Substitutions in a minibinder against an SMI1/KNR4 family protein

The target was a bacterial SMI1/KNR4 family protein.

Target sequence: MVNILHTFWEDSDEFVNPNPVTDEMIQIAEEKLGYKLPDSYIRLIKSQNGGTPVQNCFPTTVPTSWAEDHIYVAGFYGIGGEHGIDTEGIYMIEEFEYPSSCIYVGESPTAGHDAVLLDYSECGKQGEPRVIHVNVENYQDPIITFLADDFQTFLQGLLPYFHFDKN

Starting binder sequence: MEEFREKLQRLYERFQRLIEKFRRRSSGSGNSDSINKHIQELKEKFLRFMEDRLERHEERNRERRRERRRR

A model of the two together, with the target as the first chain:
């Protein structure tokens, strides 16, 4: 947690909603989405309502649509505005046919071919969702890759790109 | 339909910004040809994605119209 507070967010306006997150905004978003949000997500977006992580890669043991050994997060969605889990995120899941029991929480550089989702399909609407990567390049055959058991574990596992930059 | 095309255009503009940012952050390595090839592959995939999703969007709208008529 301390490391997240010091260096998590890049100094950038990309994906940032300038309206600070309030408890009322969270309650409204949970009602609209139909899911209880993880405490770790709430703490993150209370520090800044969306944005780009400085450490933006997560290792994988199988190839993904992005890379052989990682995925890349261009930005986390906050609540409301242009890039909200409860605004654009709902649209992305419905229109681009991402799995329906999920929240669109992390944007890829592909801008919609793939994304990081909170997956409630096995824990119920009030449970702790796992974190997955989903590739929807073929809408008839979405490809799901497991990332972490919960959002806190996912955030703690983020690494800078240079760990994956190989000669 | 026009609204969806505008959405795809905004996604393409975002894609271009995000890929250029990735390119700049990666340019300090000795692998610039490999990174450029990866970026070119992603651009081609994005164009195919846009075309496929325009067709899929129209198909879903036709399905919604058929469902309304069955009432």
């Amino acid at each position: 947690m301390v490391n997240i507070l010091h260096t998590f967010w890049e100094d950038s306006d990309e994906f940032v909603n300038p309206n600070p997150v309030t408890d009322e905004m969270i309650q409204i978003a949970e009602e609209k989405l139909g899911y209880k949000l993880p405490d770790s997500y709430i703490r993150l977006i209370k520090s800044q309502n969306g944005g780009t992580p400085v450490q933006n890669c997560f290792p994988t043991t199988v190839p993904t649509s992005w890379a052989e050994d990682h995925i890349y997060v261009a930005g986390f969605y906050g609540i409301g505005g242009e890039h909200g889990i409860d605004t654009e995120g709902i649209y992305m899941i419905e229109e681009f046919e991402y799995p329906s029991s999920c929240i669109y929480v992390g944007e890829s550089p592909t801008a919609g071919h793939d994304a990081v989702l909170l997956d409630y399909s096995e824990c119920g609407k009030q449970g702790e969702p796992r974190v997955i990567h989903v590739n929807v390049e073929n809408y008839q055959d979405p490809i799901i890759t497991f990332l972490a058991d919960d959002f806190q574990t996912f955030l703690q596992g983020l690494l800078p790109y240079f760990h994956f930059d190989k000669n | 339909m026009e609204e969806f095309r505008e959405k795809l255009q905004r996604l393409y503009e975002r894609f271009q910004r995000l890929i250029e940012k990735f390119r700049r952050r990666s340019s300090g390595s000795g692998n610039s040809d490999s990174i450029n090839k990866h970026i070119q592959e992603l651009k081609e995939k994005f164009l195919r994605f846009m075309e496929d999703r325009l067709e899929r969007h129209e198909e879903r709208n036709r399905e919604r119209r058929r469902e309304r008529r069955r009432r």

Every structure and every effect on binding described here came from calculation, not from experiment.

The first trial changed Arg53 to Val and His57 to Arg in the binder's second helix. Arg53 had lain against target Phe96 and Tyr139 and hydrogen-bonded to the backbone of Phe96 and Val136, while His57 had bonded to target Glu95. Predicted affinity fell sharply. Arg57 made a salt bridge to Glu95, but Val53 kept only the packing against Phe96. Losing arginine's reach probably hurt, although neither substitution was tested alone. The starting design remained the template.

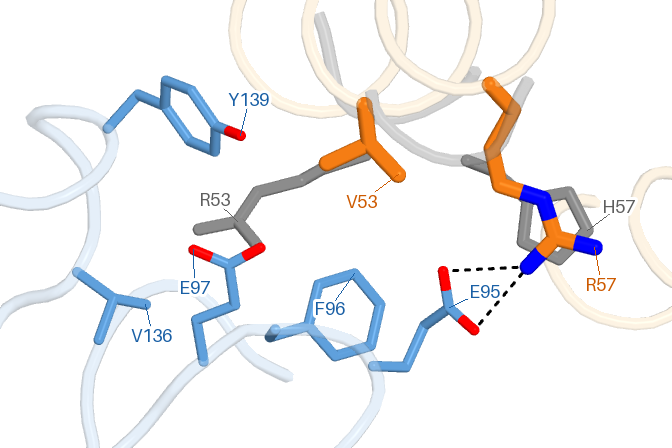
Arg53 to Val and His57 to Arg near target Glu95, Phe96, Val136 and Tyr139, with old side chains gray, new ones orange and target residues blue. Each close-up shows one of several predicted models, with close polar atoms joined by dashes; some don't hold up in repeat predictions, and the text doesn't count them.

Next came Lys45 to Met and Met50 to Gln, on the same helix. Lys45 had paired with target Glu137, and Met50 had no lasting contact. The calculation favored the pair, and this design became the template. Met45 settled against target Thr110 and His113, while Gln50 found no stable partner. Nonpolar packing may suit position 45 better than an exposed salt bridge, though the gain cannot be assigned to either substitution.

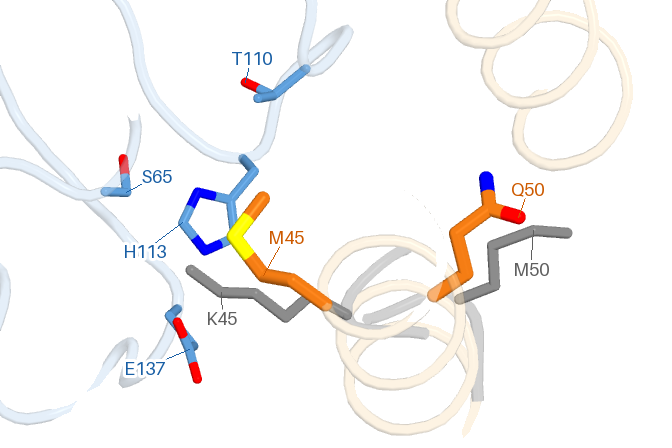
Lys45 to Met and Met50 to Gln, with target Thr110, His113 and Glu137.

Arg56 to Ile altered a second-helix residue that formed a salt bridge with target Glu97 and leaned on Tyr139. It was computed to be strongly unfavorable. Isoleucine still touched Tyr139 but could offer the carboxylate nothing, suggesting that the polar interaction mattered here.

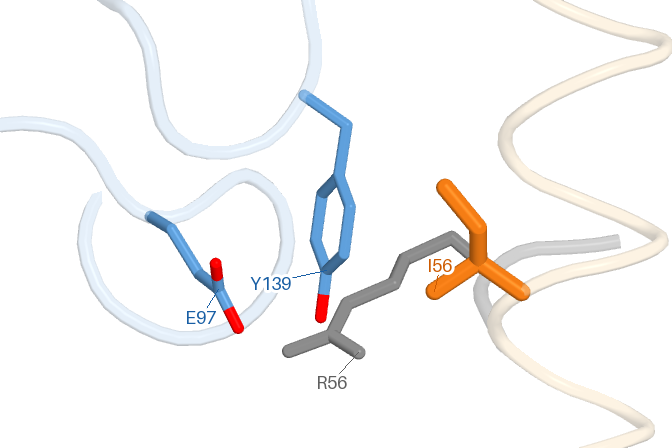
Arg56 to Ile beside target Glu97 and Tyr139.

In the binder's first helix, Phe15 to Val replaced a ring that rested on target Thr110. This was expected to reduce affinity greatly. Valine touched target Pro109 and Ala111 as well as Thr110, so the contacts alone did not explain the result. Perhaps the ring filled the space better, or the β-branched valine suited the helix less.

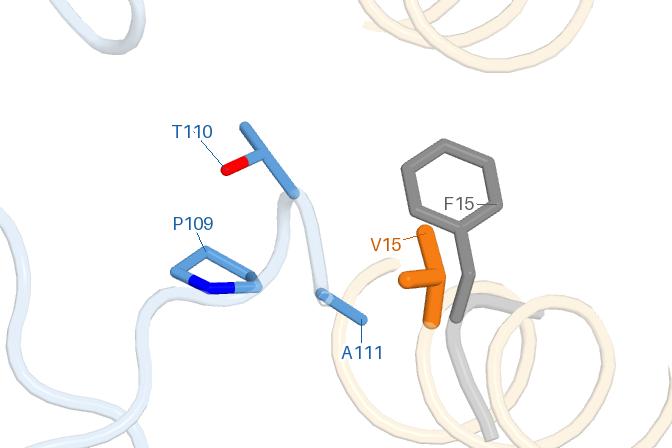
Binder Phe15 to Val, with target Pro109, Thr110 and Ala111.

His38 to Phe and Leu42 to Val were made together in the second helix. His38 had hydrogen-bonded to the backbone of target Trp66, and Leu42 had packed against that residue. The calculation strongly disfavored the combination. Phe38 lay against Trp66 without the hydrogen bond, and the shorter Val42 no longer held on to the target. Either loss could have been responsible.

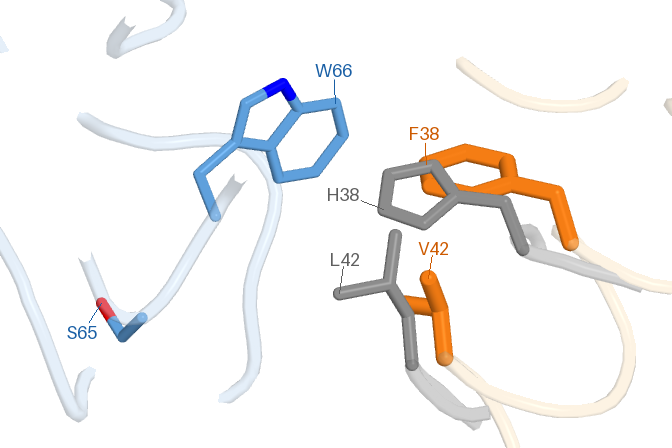
His38 to Phe and Leu42 to Val near target Ser65 and Trp66.

The sixth trial combined Leu18 to Phe with Arg56 to His. Leu18, in the first helix, had sat among target Glu14, Phe15, Ala74 and Pro109, and Arg56 had engaged Glu97 and Tyr139. Predicted affinity hardly moved, and the template was kept. Phe18 traded target Glu14 and Phe15 for Trp66 and Tyr72. His56 hydrogen-bonded to Glu97 and Tyr139, which may explain why it seemed tolerated where isoleucine was not.

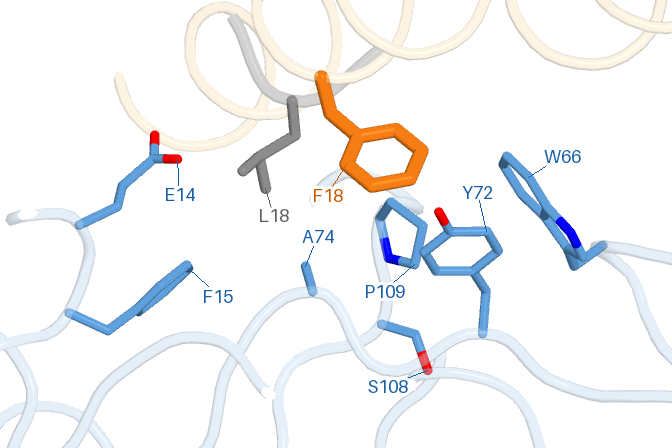
Leu18 to Phe among target Phe15, Trp66, Tyr72, Ala74 and Pro109.

Ser26 to Thr added a methyl group near the end of the first helix, where serine had only grazed target Tyr161. Predicted affinity rose, and the substitution entered the template. Threonine packed against the tyrosine, plausibly filling a small gap while keeping a hydroxyl. Elsewhere, binder Arg14 gained a hydrogen bond to target Tyr77 and binder Arg48 a salt bridge to target Glu137, which may also have contributed.

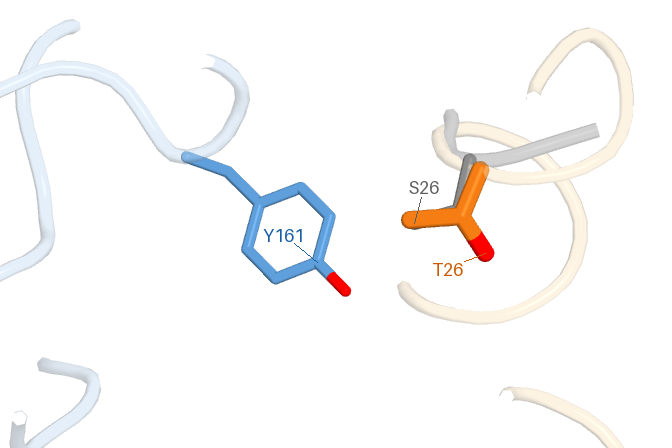
Ser26 to Thr beside target Tyr161.

Phe46 to Val was then paired with Arg56 to His. Phe46, in the second helix, had covered target Thr110 and Ala111, while Arg56 still met Glu97 and Tyr139. The calculation was essentially indifferent, and neither was adopted. Val46 retained Thr110, and His56 again hydrogen-bonded to both of arginine's partners. Unless the effects cancelled, position 46 depended less on its ring than binder position 15 did.

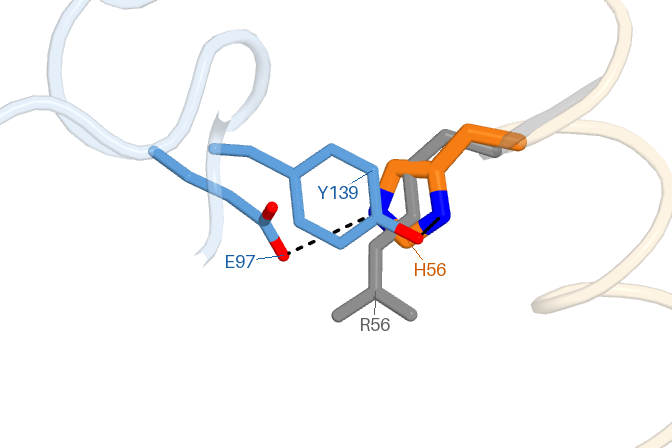
Arg56 to His, with target Glu97 and Tyr139.

The ninth trial made Lys7 to Val in the first helix and Arg48 to Lys in the second. Lys7 had paired with target Glu88 and lain along Tyr91, and Arg48 had paired with Glu137. Expected affinity stayed about level, so the template stood. Val7 kept Tyr91, but both salt bridges disappeared. They were probably worth little, as is common for ion pairs exposed to water.

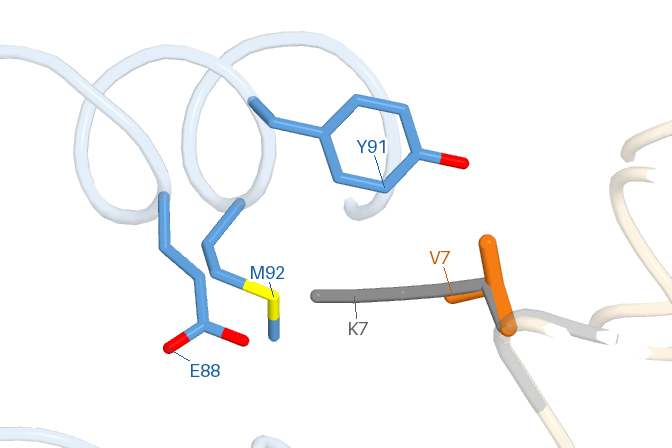
Lys7 to Val near target Glu88, Tyr91 and Met92.

Leu11 to Ile came with Arg53 to Gly. Leu11, in the first helix, had touched target Phe96 and Ala111, and Arg53 had packed against Phe96 while bonding to its backbone and that of Val136. Predicted affinity dropped steeply. Ile11 kept its neighbors and added target Met92, whereas Gly53 merely brushed Tyr139. As in the first trial, suspicion fell on losing Arg53, and glycine may also have loosened the helix, but a cost from isoleucine could not be excluded.

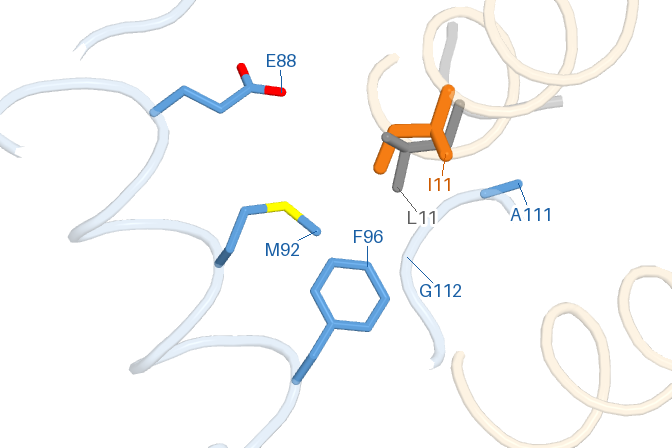
Leu11 to Ile among target Met92, Phe96 and Ala111.

Leu18 to Phe was also tried alone, again replacing the leucine that met target Glu14, Phe15, Ala74 and Pro109. It was computed to be roughly neutral and was not kept. The ring stayed on Pro109 and exchanged the other partners for target Trp66 and Tyr72, apparently an even trade of packing surfaces.

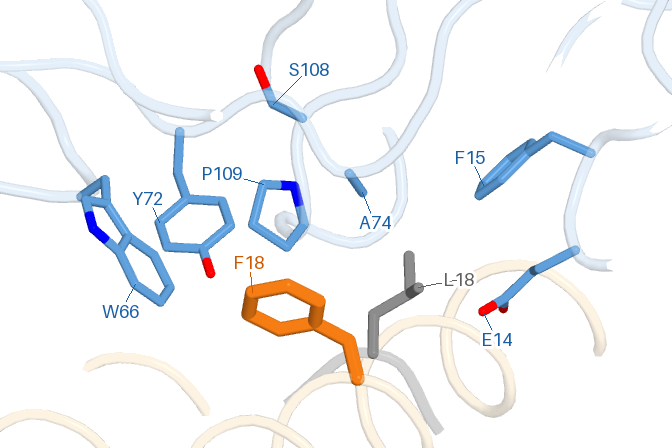
Leu18 to Phe, with target Glu14, Phe15, Trp66, Tyr72 and Pro109.

The next trial joined Ile19 to Leu with Met45 to Arg. Ile19, in the first helix, had made glancing contact with target Trp66 and Pro109, and Met45 had rested on Thr110 and His113. The calculation disfavored this design. Leu19 had no persistent contact, and Arg45 swapped methionine's packing for a salt bridge to target Glu137 and a hydrogen bond to the backbone of Ser65. This fitted a preference for nonpolar packing at position 45, though again a second substitution clouded the inference.

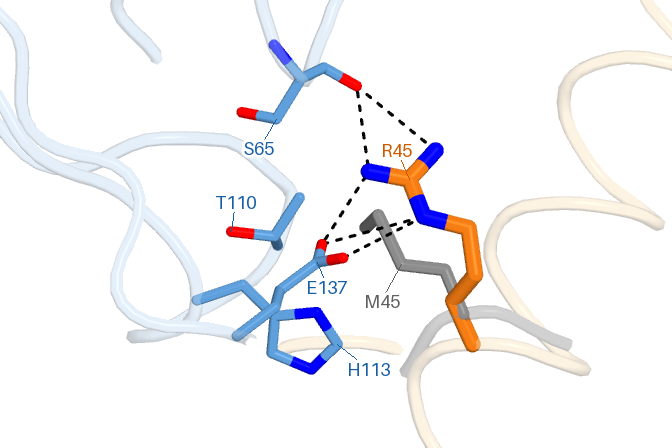
Met45 to Arg, with target Ser65, Thr110, His113 and Glu137.

Tyr12 to Arg changed a first-helix residue with no regular partner on the target. Predicted affinity was about the same, and the template was retained. Arginine found no partner either, so extra positive charge here seemed of little use, even against an acidic target.

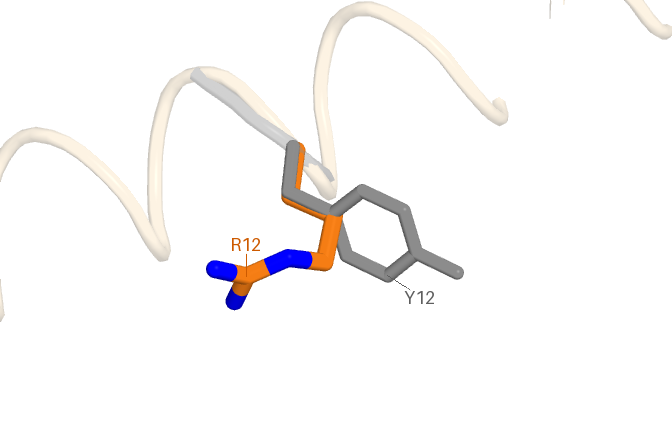
Tyr12 to Arg, with no target residue near enough to be drawn.

Lys21 to Tyr replaced a first-helix lysine that formed a salt bridge with target Glu10. The substitution was expected to reduce affinity. Tyrosine only skimmed target Glu10, Thr52 and Tyr72, so it probably gave up a useful charge pair without gaining firm packing.

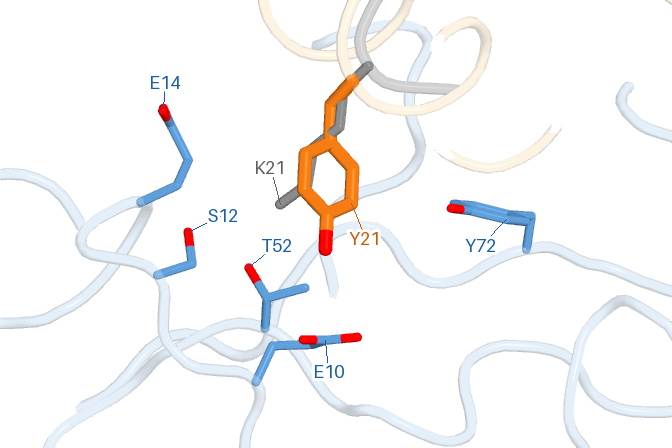
Lys21 to Tyr near target Glu10, Thr52 and Tyr72.

Phe22 to Leu altered the neighboring binder residue, whose ring sat among target Trp66, Tyr72 and Tyr161. Predicted affinity fell. Leucine held Trp66 and Tyr161 but lost Tyr72, presumably because it was too small to span this aromatic cluster.

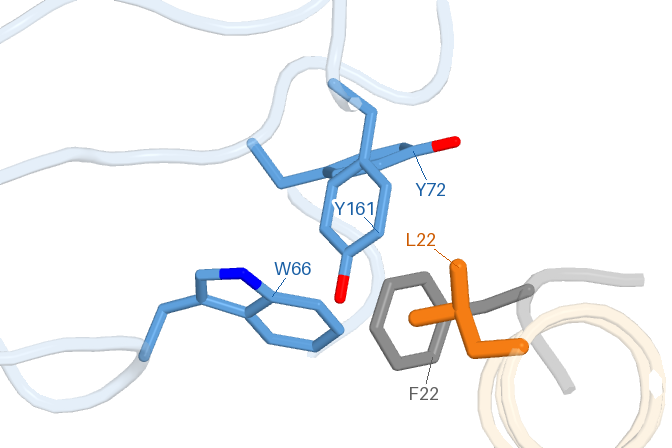
Phe22 to Leu among target Trp66, Tyr72 and Tyr161.

Phe22 to Asn put a small polar side chain in place of the ring that met those same aromatic residues. This was computed to be highly unfavorable. Only a faint contact with target Tyr161 survived. Together with the leucine result, this suggested that hydrophobicity preserved part of the interaction and a large ring supplied the rest.

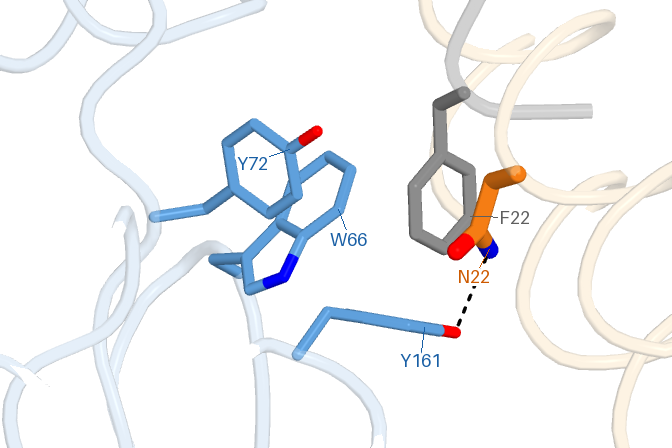
Phe22 to Asn, with target Trp66, Tyr72 and Tyr161.

The best design was therefore the template from the seventh trial, carrying Ser26 to Thr, Lys45 to Met and Met50 to Gln. The calculation strongly favored it over the starting design, and its interface was predicted with confidence.

Final binder sequence: MEEFREKLQRLYERFQRLIEKFRRRTSGSGNSDSINKHIQELKEMFLRFQEDRLERHEERNRERRRERRRR

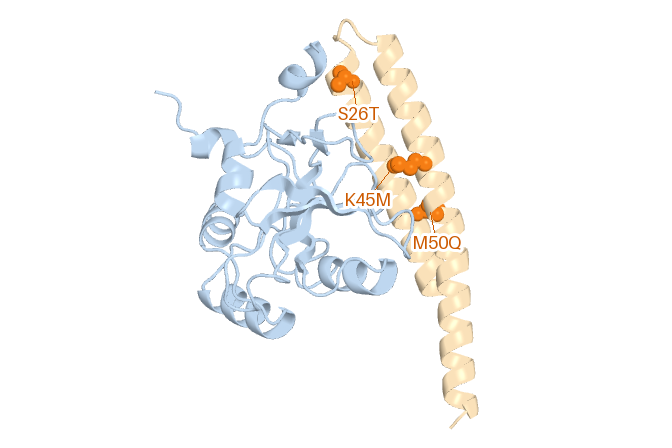
The final complex, with the target pale blue, the binder pale orange and side chains that differ from the start shown as orange spheres.

Overall, the predictions favored a binder that combined nonpolar packing with well-placed polar side chains. On the first helix, they preferred phenylalanine at position 22 for target Trp66, Tyr72 and Tyr161, phenylalanine at 15 over Thr110, threonine at 26 against Tyr161, and lysine at 21 opposite Glu10. On the second, position 56 appeared to need a side chain able to bond to target Glu97, either arginine or histidine. With less certainty, since they were changed only in pairs, the predictions also favored binder Met45 against target Thr110 and His113, Arg53 reaching the target backbone at Phe96 and Val136, and His38 and Leu42 at target Trp66. Binder Arg14, Phe49 and Arg60 made broad contacts but were never varied.

Binder positions 7, 12, 18, 46 and 48 tolerated the substitutions tried. What the predictions argued against was shrinking the rings at 15 and 22, replacing the polar side chains at 21, 53 and 56 with ones unable to reach or bond to their partners, and assuming that a new salt bridge would repay lost packing.